Nanobody candidates against a Nudix hydrolase domain: reading the interface

A methionine on a target strand is the most distinctive residue of this site: a flexible, greasy side chain among lysines, arginines and acids, met by the nanobody's long CDR3 loop. The target is a Nudix hydrolase domain-containing protein from a Flavobacteriales bacterium. All structures and binding outcomes on this page are computed predictions; none has been measured.

Target: MRKDIHIPKVEGVSMAVVKETDNVDAEWGVYLINHKTVELKNIIVASKGYGNINDEEIKTSTLRHFHDEVGANSFQKIEKIMPDVFGLNNEYMLTFYIDGVIHDRKYIFVPDSVLEDNLIQIPLVERPGILIR
Starting nanobody: QVQLQESGGGLEQPGGSLRLSCATSGVDFDILGQGWYRQAPGKQRELVATFVTDDKTIYADFVEGRFTISRDNAKNTVYLQMNGLRPEDTAVYYCHALIDWIVTEDFGFYWGQGTQVTVSS

A model of the two together, with the target as the first chain:
């Protein structure tokens, strides 16, 4: 919060951690969800995990993802995510453009927020998951 | 602790050229993306050109091949070569960067203060 951040408010664009199959060893994915009636262009996502597990500080590598567009009322899988990291802060930095205007937003899945008891049906994706609106 | 400083703006004639520079100062960071935006009076700030990965750049359609973004990673500096300038290119040009701090855990977004480009008619 000491960095100078001039970000327009981002509404109608969510991130979710989604359980992709029904079995006990299901794979999980991180999804960008566009609830708007307009498409998003030139989507850039940077992601990293950080925090403490068993009193050890952990920081994952930073990953970068690019997508040309995500249509209105649509979604895009960004990356696979392993349960091993659910105990970390999993930070996603999103940038996209609407009509050439840049939009930036951070999404943070806080430690242990991805729990079976917290799963909901994720809009549009229609799979169980954890949503940050 | 990071500052972006634009330079190289000025007054030019139509068809002229300018080269903008954006130097990033600070320590212990990686630049994940950096580029140029412009804002004319009464308009929203719009993309001109940006690096989105090491190998990928995006140009706005109005650039029409006239501008070229480049960088010198040793100097933490990104450039915009502007050729074939037109009166409608008149705007304040801003540098924007996405920063990954090596020491801290956060990402950060940064804007420069802008440099004026004016193309006379």
């Amino acid at each position: 919060m000491r960095k100078d951040i001039h970000i327009p408010k981002v509404e109608g664009v969510s991130m979710a951690v989604v359980k992709e199959t029904d079995n006990v060893d299901a794979e999980w994915g991180v999804y960008l969800i566009n609830h708007k009636t307009v498409e998003l262009k030139n989507i850039i996502v940077a992601s990293k995990g950080y925090g403490n597990i068993n009193d050890e500080e952990i920081k994952t590598s930073t990953l970068r993802h690019f997508h040309d567009e995500v249509g209105a009322n649509s979604f895009q899988k960004i990356e696979k995510i392993m349960p091993d990291v659910f105990g970390l802060n999993n930070e996603y930095m999103l940038t996209f453009y609407i009509d050439g205007v840049i939009h930036d937003r951070k999404y943070i899945f806080v430690p242990d927020s991805v729990l079976e008891d917290n799963l909901i049906q994720i809009p549009l994706v229609e799979r169980p998951g954890i949503l940050i609106r | 602790q990071v500052q972006l400083q634009e330079s190289g703006g000025g007054l030019e004639q139509p068809g002229g050229s300018l080269r903008l520079s954006c130097a990033t100062s600070g320590v212990d960071f990686d630049i994940l993306g950096q580029g140029w935006y412009r804002q004319a009076p009464g308009k929203q700030r719009e993309l001109v050109a940006t690096f989105v990965t090491d190998d990928k750049t995006i140009y706005a359609d109005f650039v029409e091949g006239r501008f070229t973004i480049s960088r010198d990673n040793a100097k933490n500096t990104v450039y915009l070569q502007m050729n074939g300038l037109r009166p409608e290119d008149t705007a304040v040009y801003y540098c924007h960067a996405l920063i990954d701090w090596i020491v801290t855990e956060d990402f950060g977004f940064y804007w420069g203060q802008g440099t004026q480009v004016t193309v006379s008619s």

Numbering runs sequentially along each chain, so it does not follow antibody schemes. The methionine is M93 of the target. In the starting model, binder residues L98, F107 and F109, all in CDR3, pack against it. Around this greasy patch the contacts turn polar: binder D100 forms a salt bridge with target K48, and binder D54 in CDR2 forms one with target R64. At the other edge, framework residues Y37 and L47 pack on target Y97. CDR2 residues V52, K56 and I58 lie against target F66. Each candidate below changes the running best, which at first is the starting nanobody.

1. The substitution is F109->H, late in CDR3. F109 packs on target M93 and D104. F109->H, predicted binding call: much weakened relative to the running best, which stays as it is. The model offers no reliable placement for H109, so its new contacts cannot be read. A likely reason is polarity: histidine keeps an aromatic ring but is a less greasy partner for M93 than phenylalanine.

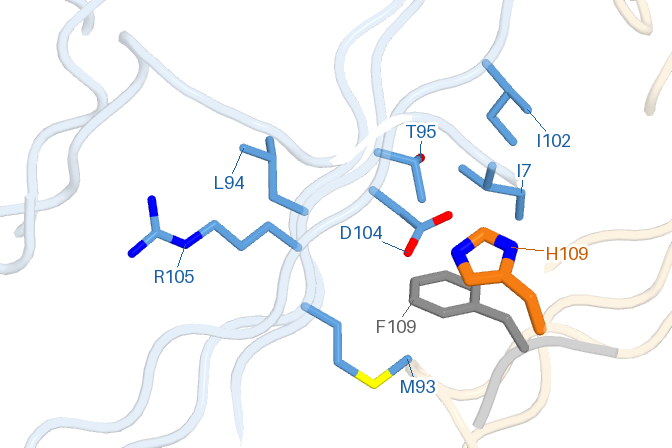
F109->H on the binder, near target residues M93, I102 and D104, with the old side chain in gray, the new one in orange and the target's residues in blue. Here and below, any dashes link polar atoms that lie close in one sampled model; a bond that most other predictions lack is treated as absent in the text.

2. The same position now takes a small side chain, F109->T. The residue replaced is again the phenylalanine that packs on target M93 and D104. Logged F109->T: predicted affinity for the target is far worse, and the running best is kept. The pose around T109 is too uncertain to interpret. Threonine is smaller and more polar than phenylalanine, so it probably leaves M93 without much of its hydrophobic cover.

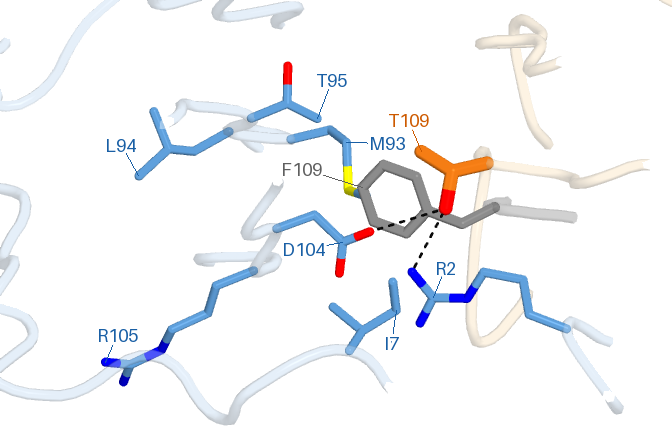
F109->T on the binder, near target residues M93, D104 and R105.

3. Two neighboring CDR3 substitutions come together, F107->N and G108->A. F107 packs on target A46, S47, K48, T62, E91 and M93, and its backbone hydrogen-bonds to E91 and K106. G108 has no steady target contact. With both installed, the binder is predicted to prove far inferior, and the running best does not change. Neither new residue has a dependable modelled position. Asparagine swaps a large greasy side chain for a polar one, which may hurt, but this candidate alone cannot divide the loss between the two.

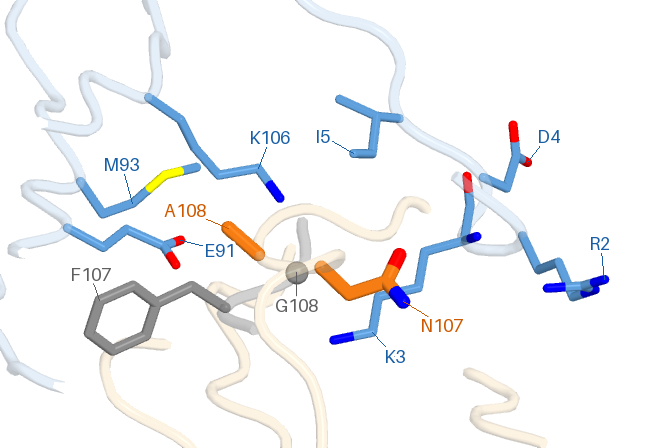
F107->N and G108->A laid onto the earlier design's pose, near target residues E91, M93 and K106.

4. The next pair is H96->M and E105->V, at opposite ends of CDR3. H96 packs on target I102 and hydrogen-bonds to D104. E105 packs on Y50, and its backbone hydrogen-bonds to K48. Evaluated together for their effect on binding, they draw a strongly unfavorable predicted call, and the running best stands. M96 has no steady target contact, while V105 still packs on Y50 but loses the K48 backbone bond. Backbone bonds from W101 to K59 and from D106 to K48 also disappear. F109 gains packing on T95 and I102, which evidently does not compensate. Lost polar contacts are the likely reason, though the two substitutions cannot be separated.

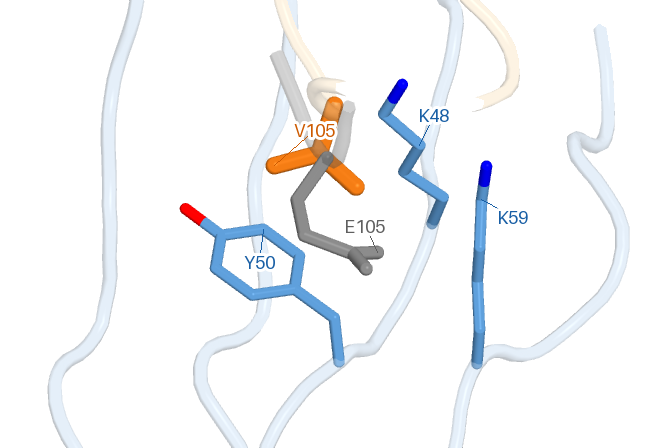
E105->V on the binder, near target residues K48, Y50 and K59.

5. This candidate joins I58->N in CDR2 with T104->W in CDR3. I58 packs on target N42 and F66. T104 only grazes K48 and K59. For I58->N with T104->W, predicted binding to the target is far lower, so the running best carries on. Neither new side chain is placed with confidence. Asparagine is a poorer hydrophobic partner for F66 than isoleucine, and tryptophan adds much bulk beside the lysines. Either could contribute, and nothing here tells them apart.

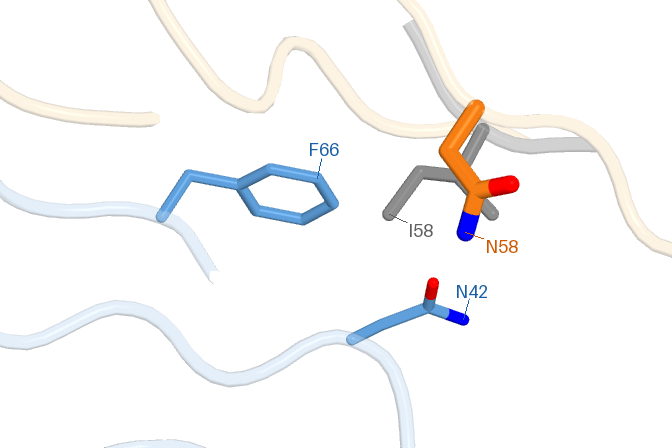
I58->N on the binder, near target residues N42 and F66.

6. L98->Y changes a CDR3 leucine that packs on target M93. L98->Y, predicted binding call: much weakened relative to the running best, which is retained. No trustworthy contacts can be read for Y98. Tyrosine is larger than leucine and carries a polar hydroxyl, so the likely reason is that the space beside M93 does not readily accept the added size or polarity.

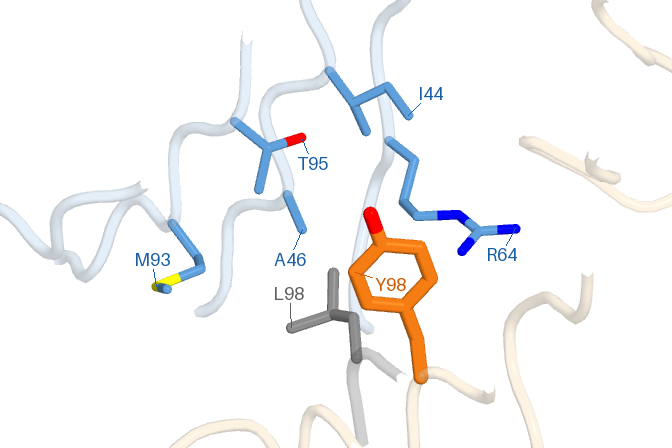
L98->Y on the binder, near target residues I44, R64 and M93.

7. G108->A is now tried alone. G108 sits between F107 and F109 and has no steady contact with the target. Logged G108->A: predicted affinity is far worse, and the running best remains in place. The model does not settle on a clear position for A108. With no contact to lose, the interface does not explain the result directly. Glycine allows backbone shapes that alanine disfavors, so a disturbed loop is a reasonable inference. This also shows that G108->A is enough by itself for a large predicted loss, leaving the share of F107->N in the earlier pair unknown.

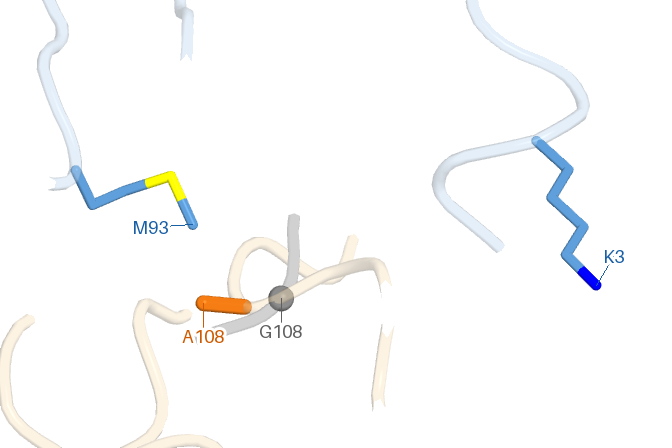
G108->A on the binder, near target residues K3 and M93.

8. F107->L and F109->T are installed together. F107 covers target A46, S47, K48, T62, E91 and M93 and makes backbone hydrogen bonds to E91 and K106; F109 packs on M93 and D104. With both in place, the binder is predicted to prove far inferior, and the running best is unchanged. Contacts for L107 and T109 cannot be assigned. F109->T already gives a large predicted loss alone, probably through lost hydrophobic cover, so this result says little about leucine at 107.

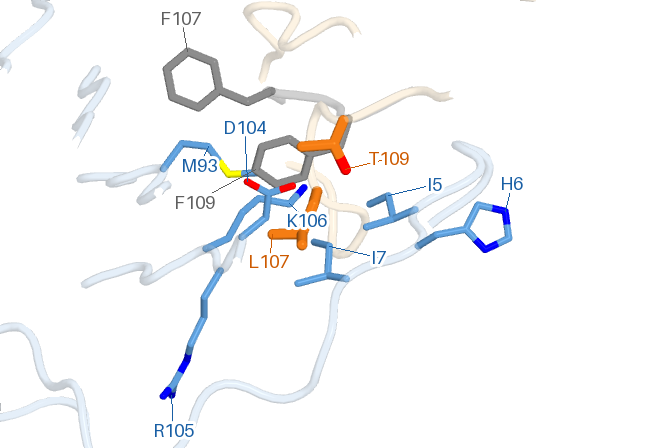
F107->L and F109->T laid onto the earlier design's pose, near target residues M93, D104 and K106.

9. K56->M in CDR2 is paired with V103->D in CDR3. K56 packs on target F66, while V103 has no steady target contact. Evaluated together, they receive a strongly favorable predicted call, and this candidate becomes the running best. M56 still packs on F66, and D103 still touches nothing steadily. Elsewhere, binder R45 gains packing on target I7 and a backbone-to-backbone hydrogen bond with I102. The D54 salt bridge with R64 and the I58 packing on F66 are lost. Uncharged methionine may suit the greasy face of F66 better than lysine, but the two substitutions arrive together and the credit cannot be divided.

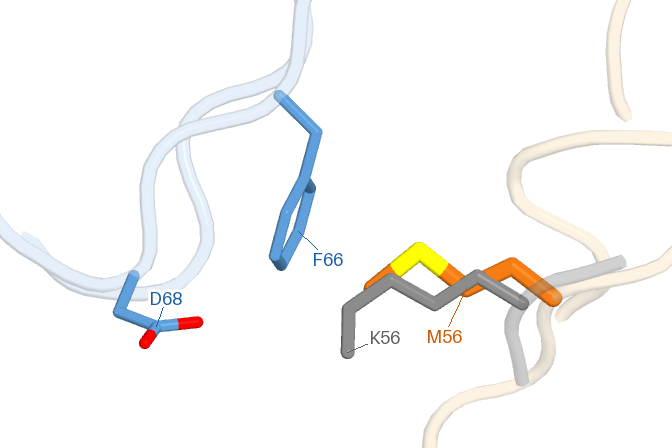
K56->M on the binder, near target residues F66 and D68.

10. F107->M acts on the new running best. There F107 packs on target A46, S47, K48, T62, E91 and M93, with a backbone hydrogen bond to E91. For F107->M, predicted binding to the target is higher, a plain gain, and the candidate becomes the running best. M107 keeps the packing except that on T62, and its backbone now bonds to K106 as well as E91. Binder D100 also gains packing on K48. Methionine is hydrophobic and flexible, which probably lets it stay against M93 without an aromatic ring.

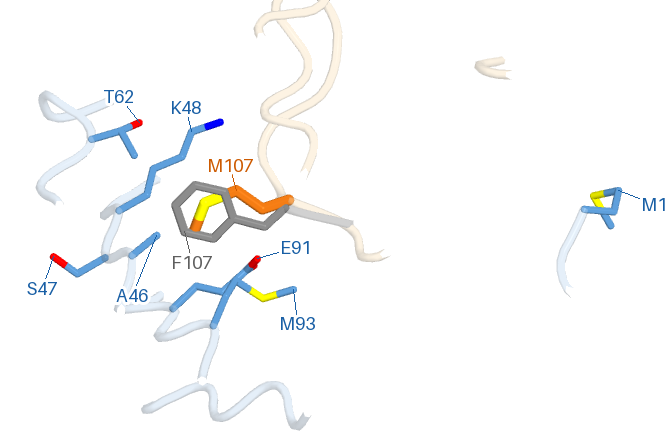
F107->M on the binder, near target residues A46, K48, E91 and M93.

11. D54->F puts a large aromatic side chain in CDR2. In the running best, D54 has no steady target contact, its earlier salt bridge with R64 having gone. D54->F, predicted binding call: about unchanged relative to the running best, which is not replaced. F54 makes no steady contact either. The likely reason is simply that this side chain does little at the interface, whether charged or greasy.

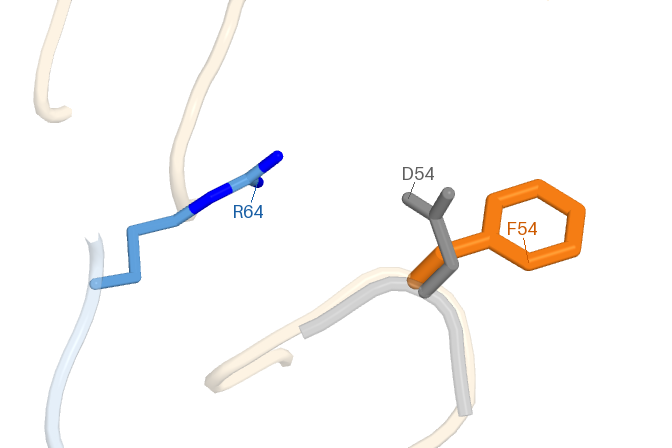
D54->F on the binder, near target residue R64.

12. L32->G strips the side chain from a CDR1 leucine that packs on target T62 and R64 and whose backbone hydrogen-bonds to R64. Logged L32->G: predicted affinity is far worse, and the running best holds. G32 keeps the backbone bond but not the packing. I58 regains F66, yet the backbone bonds from R45 to I102 and from E105 to K48 are lost, as is D100's packing on K48. Missing side-chain bulk is the likely starting point, since glycine has nothing to lay against T62 and R64.

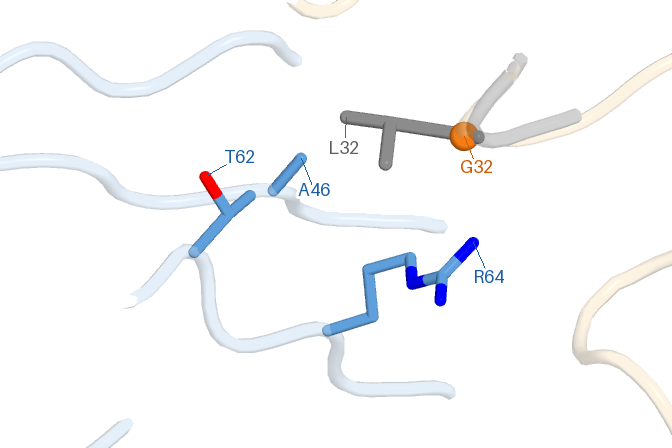
L32->G on the binder, near target residues A46, T62 and R64.

13. F109->S returns to the late CDR3 phenylalanine, which in the running best packs on target M93, D104 and R105. With F109->S installed, the binder is predicted to prove far inferior, and the running best stays. S109 has no well-defined modelled contacts. Serine is small and polar, so the probable cause is again the loss of a large hydrophobic surface at M93.

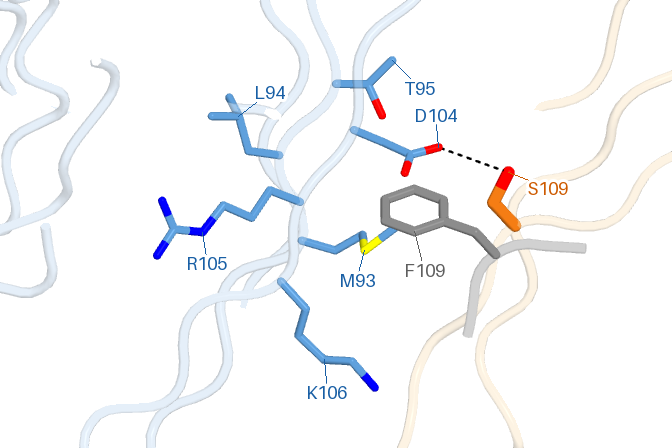
F109->S on the binder, near target residues M93, D104 and R105.

14. D54->N removes the charge from D54 while nearly keeping its size. D54 still has no steady target contact in the running best. Evaluated for its effect on binding, D54->N gets a neutral predicted call, about level, and the running best is kept. N54 just grazes R64. With no firm contact at stake, losing the negative charge appears to cost little.

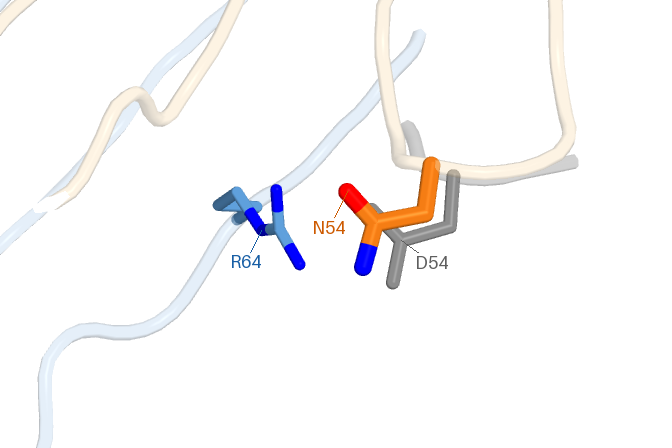
D54->N on the binder, near target residue R64.

15. L32->D and F109->I are combined. L32 packs on target T62 and R64 and makes a backbone hydrogen bond to R64; F109 packs on M93, D104 and R105. For L32->D with F109->I, predicted binding is far lower, and the running best is not displaced. Neither new residue can be placed reliably. Aspartate gives up leucine's greasy surface and isoleucine is smaller than phenylalanine, so either may contribute, in proportions this pair cannot show.

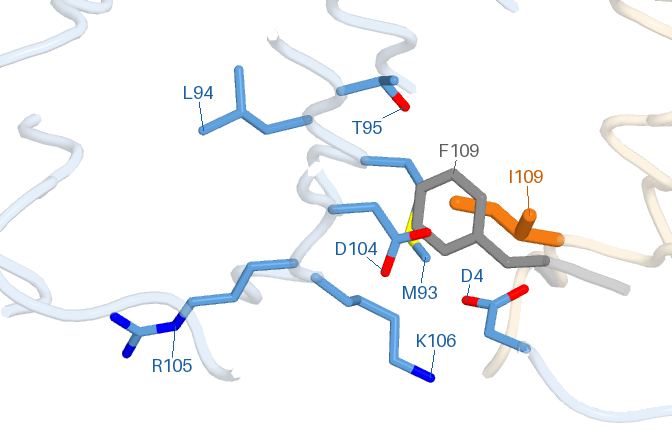
F109->I on the binder, near target residues M93, D104 and R105.

The overall best is the candidate from trial 10, carrying K56->M, V103->D and F107->M. It is predicted to bind far better than the starting nanobody.

Final nanobody: QVQLQESGGGLEQPGGSLRLSCATSGVDFDILGQGWYRQAPGKQRELVATFVTDDMTIYADFVEGRFTISRDNAKNTVYLQMNGLRPEDTAVYYCHALIDWIDTEDMGFYWGQGTQVTVSS

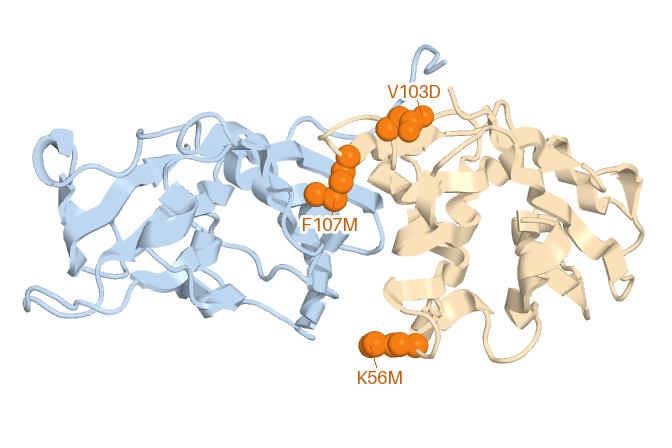
The whole final complex, with the target in pale blue, the binder in pale orange and the side chains that differ from the start as orange spheres.

What this target wants from a binder

The predictions favor a hydrophobic CDR3 cluster over target M93. Position 109 calls for phenylalanine: histidine, threonine and serine each cost heavily, and isoleucine fails in a pair that leaves its own effect open. Position 107 favors methionine over phenylalanine; asparagine and leucine there are tested only beside other changes. Leucine at 98 is preferred to tyrosine, and glycine at 108 to alanine, probably for the loop's sake.

In CDR1, leucine at 32 supplies needed bulk against T62 and R64. In CDR2, methionine at 56 sits well on F66, though its gain is shared with V103->D. Position 54 tolerates aspartate, asparagine or phenylalanine, so it offers little leverage.

Around the greasy center, the best model keeps polar links: D100 to K48 and T62, H96 to D104, and the backbone of E105 to K48. Keeping H96 and E105 is prudent, though they are tested only together, as is keeping I58, changed only alongside T104. Above all, avoid small or polar replacements at 109 and added bulk at 98 or 108.